# Reshaping a nanobody against DsrE

The target was the sulfur reduction protein DsrE from an archaeon of the TACK group, or possibly one domain of that protein. The site lay along a helix and the loops and strand beside it, where small side chains sat among charged ones.

Target sequence: MATLKVVIKLLLGPYTFEHSEVAVKIAEKALERGAEVILFLYMDGVHCVKKGQKPREFANIEEKIAQLACRGVKVVACMRCATARGYSLEDVVEGSSFEPLHYFAEHVKSADVVITIGK

Starting nanobody (VHH): QVKLEESGGGLVQAGRSLRLSCAASEHLLRILSMGWFRQAPGKERESVAVILLRSGVTSYADSVKGRFTISRDNAKKTLYLQMNSLKPEDTAVYYCAARRPGSTKFGSWGQGTQVTVSS

Structure prediction before any mutation:
């Protein structure tokens, strides 16, 4: 059986609601089952990979995404979204790439599961 | 294509330590992540420890947390696995693997080195 391909699109930033925690948990479970996982960060979701996050009352989303990247999750930020918010690649979790929106569309076409988290 | 050569395996008594090395054919900063995987007879290959090479972020299997430490030496182009408090269940062939930026897969693998832990 071919490897399951999961694309997760996250539109909301960390620490206001549980959206980023849910996205991380889904990615973790998919990875544990041997899936190819792409975490696409759109709009305010790009803040999830900003370096230097120091939450006091929450699990650190930067750290969780870095561990996902370490284990093989492809972490992709929308290029327009990230640059509009002042980020360069040096500002974000190692292994993150900035890609145009059509990159996401191409992966959606080939994905077995597509999950959008946020409004 | 990065080439990987493991060394340091062998027969060791339970409770003792062993250090595995993996020499890479190119500078580690051209690689996104590296890791150690193992396969025991009759079992599927499993992730043991992985590291993001620029940041040093690590992830470990639950069964080895606190006992094994992954590290790297950029100058020597070498990945290490320090294995302390070894148990018979750690007996396996240990593989070094590398993942390129942009990939969801560890696409380069070493030949493996046998670790046997006697009780």

Residues are numbered sequentially along each chain, not by an antibody scheme. The target's helix offered Glu62, Glu63, Ala66, Gln67, Ala69, Cys70 and Arg71, with Gly72, Lys74, Glu94 and Gly95 nearby. The starting binder approached with all three of its variable loops, CDR1, CDR2 and CDR3.

Every structure and outcome here came from a prediction, and none from an experiment. A script chose substitutions in the binder, and each variant was compared with the incumbent, the best design up to that point.

## p.Leu32Ile + p.Ser33Ile + p.Leu52Phe + p.Ser55Asn

These substitutions together gave a large predicted loss. In the binder's CDR1, Leu32 had rested against target Glu94 and Gly95, while Ser33 grazed target Cys70. In CDR2, Leu52 had met target Ala69, Cys70 and Glu94, and Ser55 had hydrogen-bonded to that glutamate. The variant could not be placed reliably, and no single substitution could be blamed.

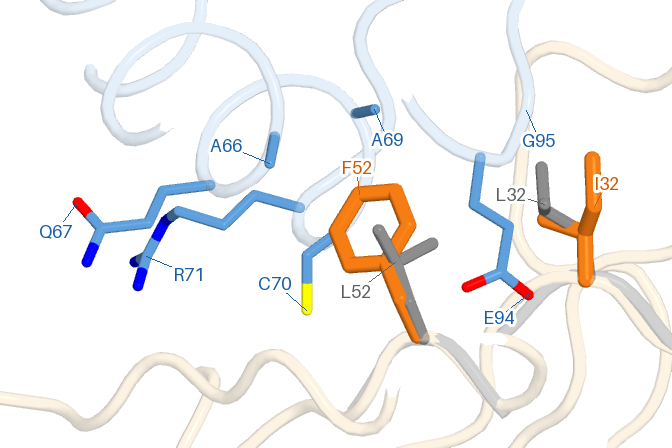
The p.Leu52Phe and p.Leu32Ile substitutions overlaid on the earlier pose near target Ala69, Cys70, Glu94 and Gly95, with old side chains gray, new ones orange and target residues blue. The close-ups each come from a single predicted structure, whose polar contacts are dashed; only those that persist from model to model count as bonds in the text.

## p.Phe106Tyr

Adding a hydroxyl to this CDR3 ring came out behind in the prediction. Phe106 had only brushed target Cys70 and Arg71, and tyrosine kept just the faint touch on Cys70. Binder Ser59 picked up contact with that cysteine, but the new hydroxyl found no partner on the target, which may have made it a liability.

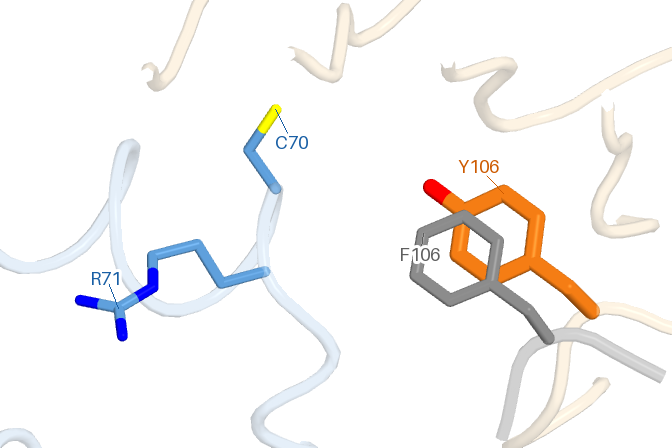
The p.Phe106Tyr substitution beside target Cys70 and Arg71.

## p.Leu32Phe + p.Leu53Ile + p.Ser59Lys + p.Ser103Phe

This combination ranked far lower. Binder Leu53 and Ser103 had been marginal, skimming target Glu94 and Gly72 respectively, whereas Leu32 lay against target Glu94 and Gly95, and Ser59 against target Arg71. A lysine beside that arginine could be repelled, but with no dependable pose the cause remained open.

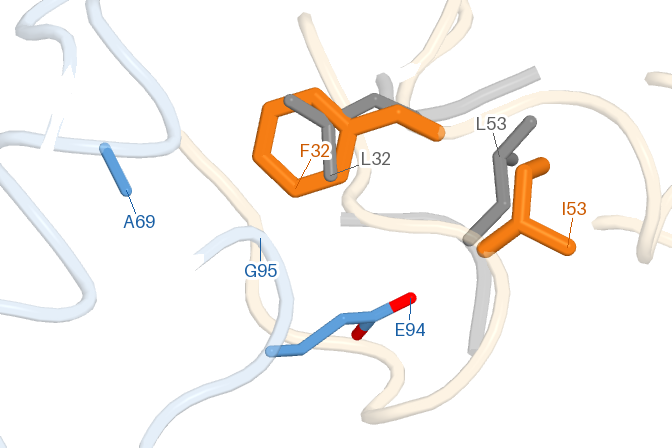
The p.Leu32Phe and p.Leu53Ile substitutions with target Ala69, Glu94 and Gly95.

## p.Val57Tyr

Tyrosine at this CDR2 position was predicted to destabilize the complex severely. Val57 had sat against Ala66 and Gln67 on the target's helix, and the variant yielded no trustworthy binding pose. The much longer side chain may have been hard to accommodate among the neighbors it had in this design.

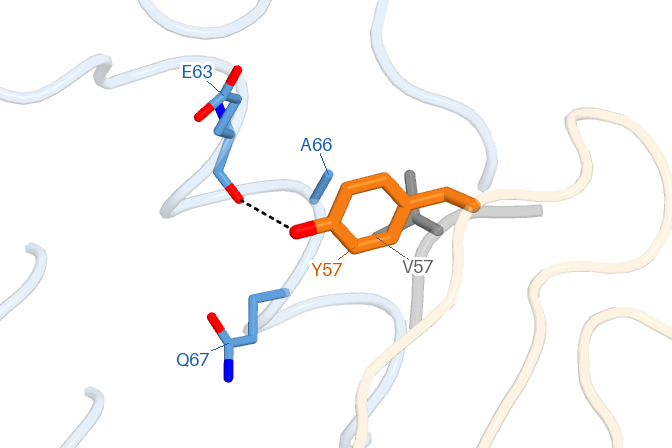
The p.Val57Tyr substitution next to target Glu63, Ala66 and Gln67.

## p.Leu32Phe

On its own, this CDR1 substitution came out far behind in the prediction. Leucine had fitted against target Glu94 and Gly95; with phenylalanine, the binder's placement became uncertain. Glycine lets a neighbor approach the backbone closely, and a broad, rigid ring probably suited that spot less well.

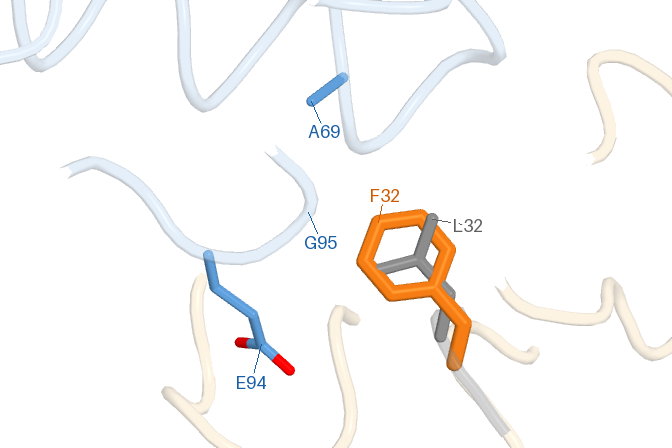
The p.Leu32Phe substitution near target Ala69, Glu94 and Gly95.

## p.Leu52Tyr

A large predicted loss followed this CDR2 substitution. Leu52 had bridged the target's helix, at Ala69 and Cys70, and its loop, at Glu94. No convincing pose emerged with tyrosine, which was plausibly too long for the space between them.

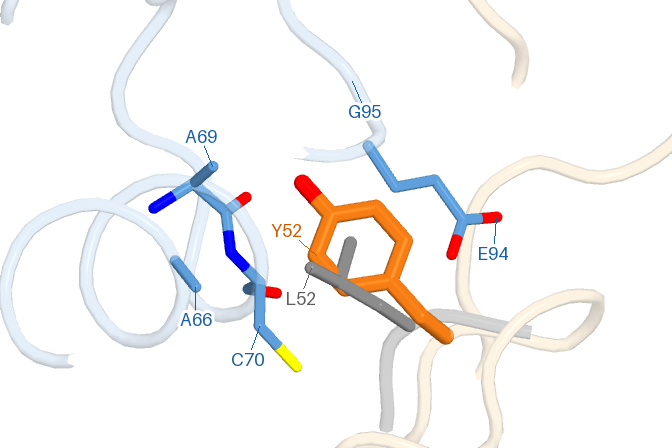
The p.Leu52Tyr substitution among target Ala66, Ala69, Cys70, Glu94 and Gly95.

## p.Leu53His

Histidine at this CDR2 position ranked lower. Old and new side chains alike made only glancing contact with target Glu94, so the contacts did not explain the result.

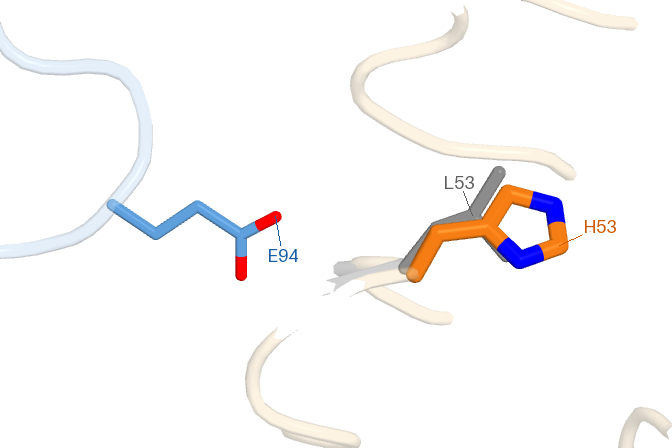
The p.Leu53His substitution beside target Glu94.

## p.Ser59Tyr

This CDR2 substitution brought a predicted gain and became the incumbent. Like the serine, Tyr59 lay against target Arg71, and the backbone of neighboring binder Thr58 now hydrogen-bonded to target Gln67. An aromatic ring offers a broad face to arginine's long, flat-ended side chain, which may have helped seat this stretch of the binder on the helix.

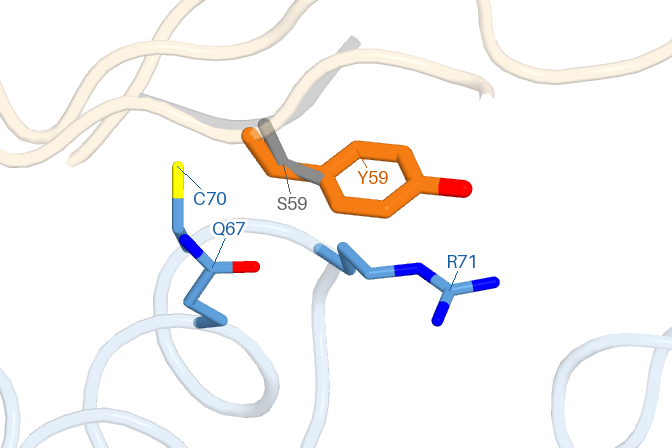
The p.Ser59Tyr substitution with target Gln67, Cys70 and Arg71.

## p.Val50Leu

Leucine at the start of CDR2 came out ahead in the prediction and was carried forward with Tyr59. In the incumbent, Val50 had packed only against target Cys70, while leucine reached target Arg71 as well. The extra carbon likely filled space beside the cysteine and the nonpolar stem of the arginine.

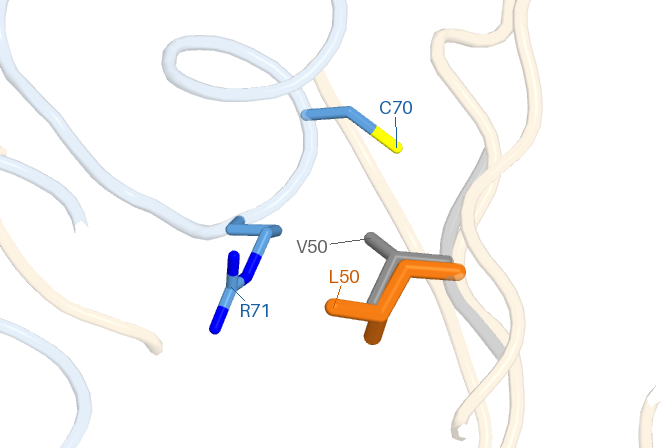
The p.Val50Leu substitution against target Cys70 and Arg71.

## p.Ser33Ala + p.Ile51Leu + p.Leu52Tyr + p.Arg54Thr

Together, these substitutions were predicted to destabilize the complex greatly. Binder Ser33 and Ile51 had been at the fringe of target Cys70, Leu52 had spanned target Ala69, Cys70 and Glu94, and the backbone of Arg54 had hydrogen-bonded to Glu94. The variant had no reliable pose. Tyr52 was a reasonable suspect given its earlier solo result, though the others may have contributed.

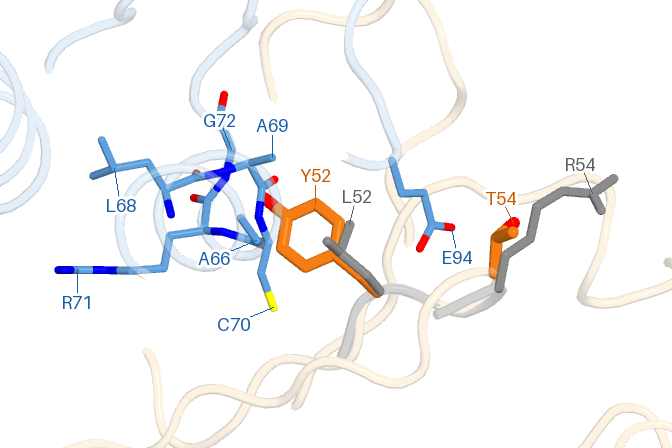
The p.Leu52Tyr and p.Arg54Thr substitutions superimposed on the earlier pose, near target Ala66, Ala69, Cys70 and Glu94.

## p.Val57Tyr

Tried now alongside Leu50 and Tyr59, this substitution ranked lower than the incumbent, though by less than before. Tyrosine kept valine's contact with target Ala66, gave up target Gln67 and formed a hydrogen bond to target Glu62. The new bond apparently did not make up for the altered packing; exposed polar groups already have good partners in water.

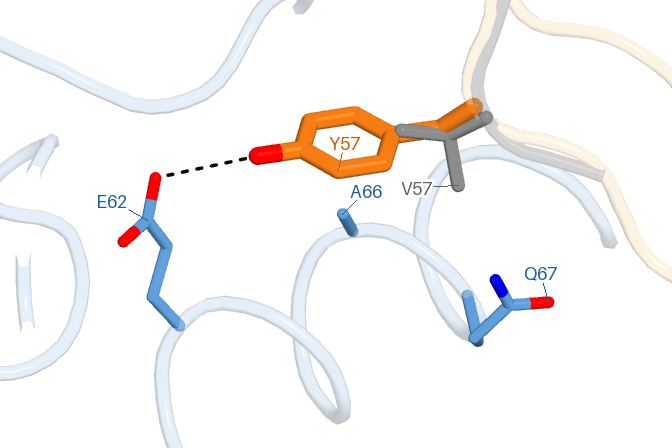
The p.Val57Tyr substitution with target Glu62, Ala66 and Gln67.

## p.Arg54Lys

Swapping one positive CDR2 residue for another left the prediction essentially level, and the incumbent stayed. Lysine preserved both the packing against target Glu94 and the hydrogen bond to it. That bond came from the binder's backbone, which probably explained why the side chain's tip mattered little.

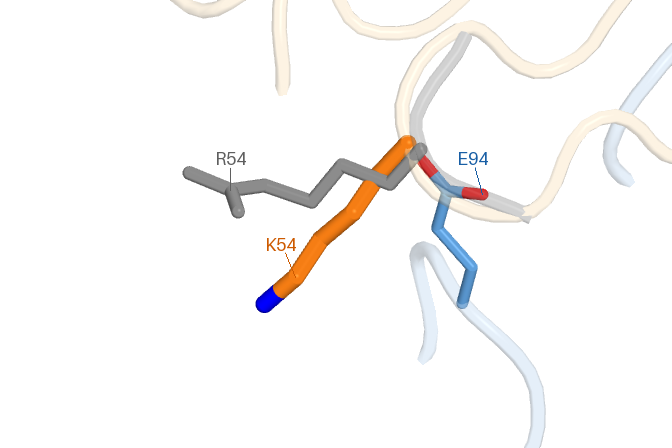
The p.Arg54Lys substitution beside target Glu94.

## p.Leu52His + p.Val57Tyr + p.Arg99Leu + p.Phe106Tyr

This set was predicted to stabilize the complex, and all four substitutions entered the incumbent.

In CDR2, His52 kept leucine's contacts with target Cys70 and Glu94, traded target Ala69 for Ala66, and hydrogen-bonded to the backbone of Glu94. Histidine is more compact than tyrosine and, unlike leucine, can offer such a bond. Tyr57 lay along target Glu62, Glu63 and Ala66, while binder Tyr59 took up the contact with target Gln67 that valine had made. Binder Arg54 and Ser55 lost their hydrogen bonds to Glu94.

In CDR3, Arg99 had bonded to the backbone of target Ala69 and touched target Gly72. Leu99 packed against Cys70 instead, and binder Thr104 picked up Gly72. Tyr106 replaced a marginal phenylalanine with a ring that pressed on Cys70 and hydrogen-bonded to its backbone.

Both tyrosines had been losses when introduced alone, so their value seemingly depended on their surroundings. Closer enclosure of the cysteine was a plausible source of the gain, but no variant isolated a responsible substitution.

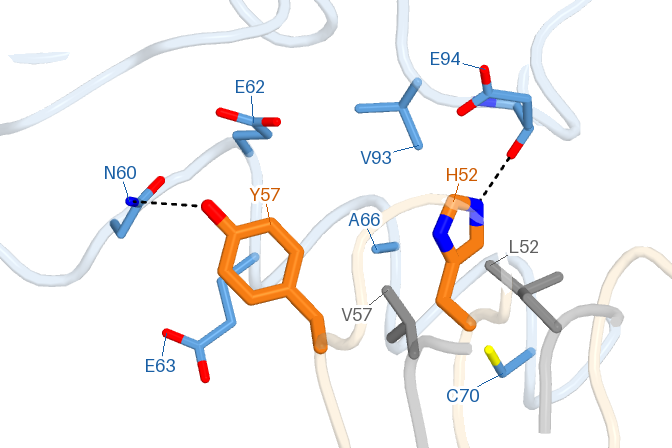
The p.Leu52His and p.Val57Tyr substitutions with target Glu62, Glu63, Ala66, Cys70 and Glu94.

## p.Leu50Ile

Moving the branch in this CDR2 side chain produced a predicted loss. Isoleucine still met target Cys70 but no longer reached target Arg71, and binder Tyr106 lost its packing on the cysteine. Like valine, isoleucine branches next to the backbone, which suggested that leucine's advantage lay in shape more than size.

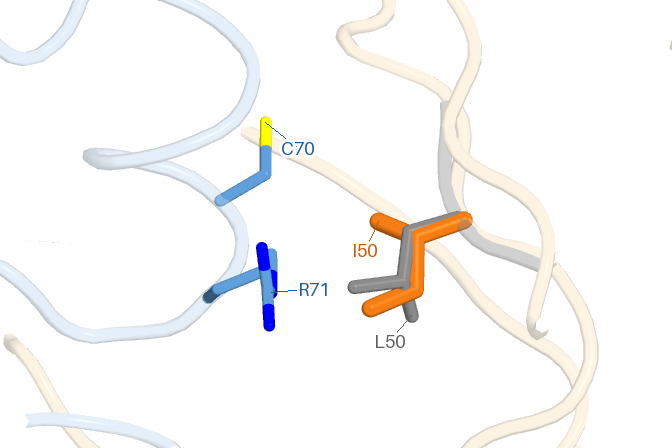
The p.Leu50Ile substitution near target Cys70 and Arg71.

## p.Leu32Phe

In the remodeled interface, this substitution again ranked far lower. The ring touched target Ala69 and Gly95 but let go of target Glu94. Binder His52 lost its bond to the Glu94 backbone, and binder Ser33 left target Cys70.

There were additions farther out: binder Tyr57 exchanged packing on target Glu62 for a hydrogen bond, the backbone of binder Gly102 bonded to target Lys74, and binder Thr104 met target Glu36. These seemed poor compensation for disturbing the center.

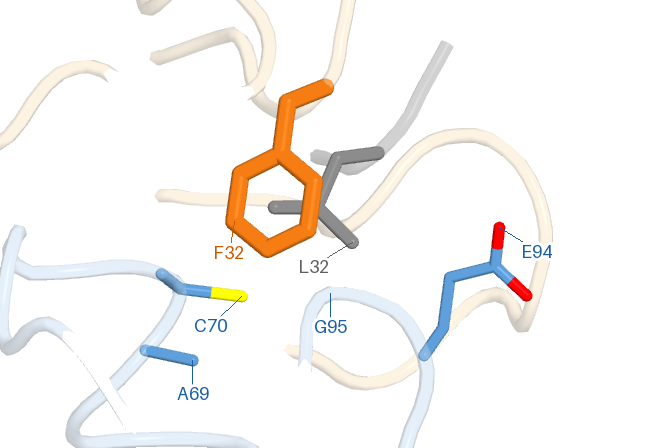
The p.Leu32Phe substitution among target Ala69, Cys70, Glu94 and Gly95.

## p.Tyr57Phe

Removing this CDR2 hydroxyl made no appreciable difference in the prediction, so tyrosine was retained. Phenylalanine covered the same target residues, Glu62, Glu63 and Ala66. In this background, the ring appeared sufficient for the contact.

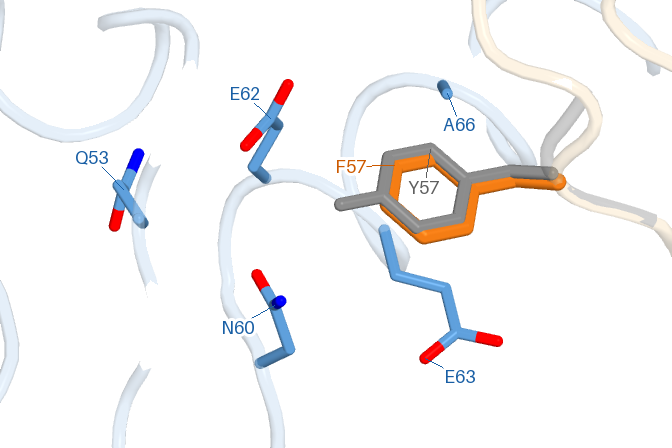
The p.Tyr57Phe substitution alongside target Glu62, Glu63 and Ala66.

## p.Leu32Glu

An acidic residue at this CDR1 position came out far behind in the prediction. Where leucine had nestled against target Glu94 and Gly95, glutamate only skimmed the glycine, and the binder shifted. Binder Ser33 and His52 lost their packing on target Cys70, and His52 also left target Ala66.

New contacts, from binder Ser55, Tyr57 and Thr104 to target Glu94, Glu62 and Glu36 respectively, did not rescue it. Charge repulsion from Glu94 and the loss of a fitted nonpolar side chain were likely causes.

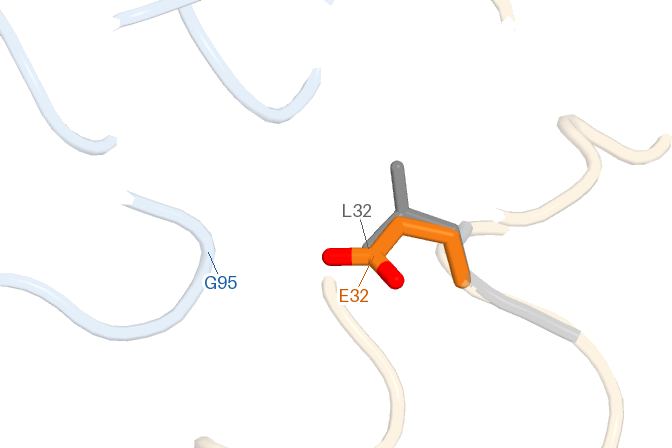
The p.Leu32Glu substitution near target Gly95, with the old binder overlaid on the new pose.

## The final design

The best design carried p.Val50Leu + p.Leu52His + p.Val57Tyr + p.Ser59Tyr + p.Arg99Leu + p.Phe106Tyr. It ranked far higher than the start and had a confidently predicted interface, although whether it really binds remained unknown.

Final nanobody: QVKLEESGGGLVQAGRSLRLSCAASEHLLRILSMGWFRQAPGKERESVALIHLRSGYTYYADSVKGRFTISRDNAKKTLYLQMNSLKPEDTAVYYCAALRPGSTKYGSWGQGTQVTVSS

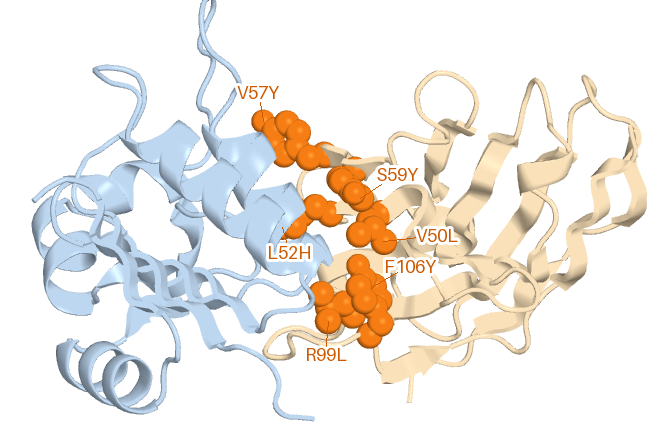
The whole final complex, with the target pale blue, the binder pale orange and side chains that differ from the start as orange spheres.

## What the predictions favored against DsrE

The predictions favored a binder that surrounded target Cys70, here with Ser33, Leu50, His52, Leu99 and Tyr106. Leucine at binder position 50 and tyrosine at 59, both reaching target Arg71, were the gains supported by single substitutions. Near target Glu94 and Gly95, leucine was preferred at binder position 32.

Histidine at 52, an aromatic ring at 57, leucine at 99 and tyrosine at 106 were supported only as a group, with the histidine and Tyr106 bonding to the target's backbone. Binder position 54 accepted either arginine or lysine when tested.

The predictions argued against phenylalanine or glutamate at binder position 32, valine or isoleucine at 50, tyrosine at 52, histidine at 53, and tyrosine introduced alone at 57 or 106. Overall, they favored a close fit around target Cys70, Arg71 and Glu94 over extra hydrogen bonds at the rim.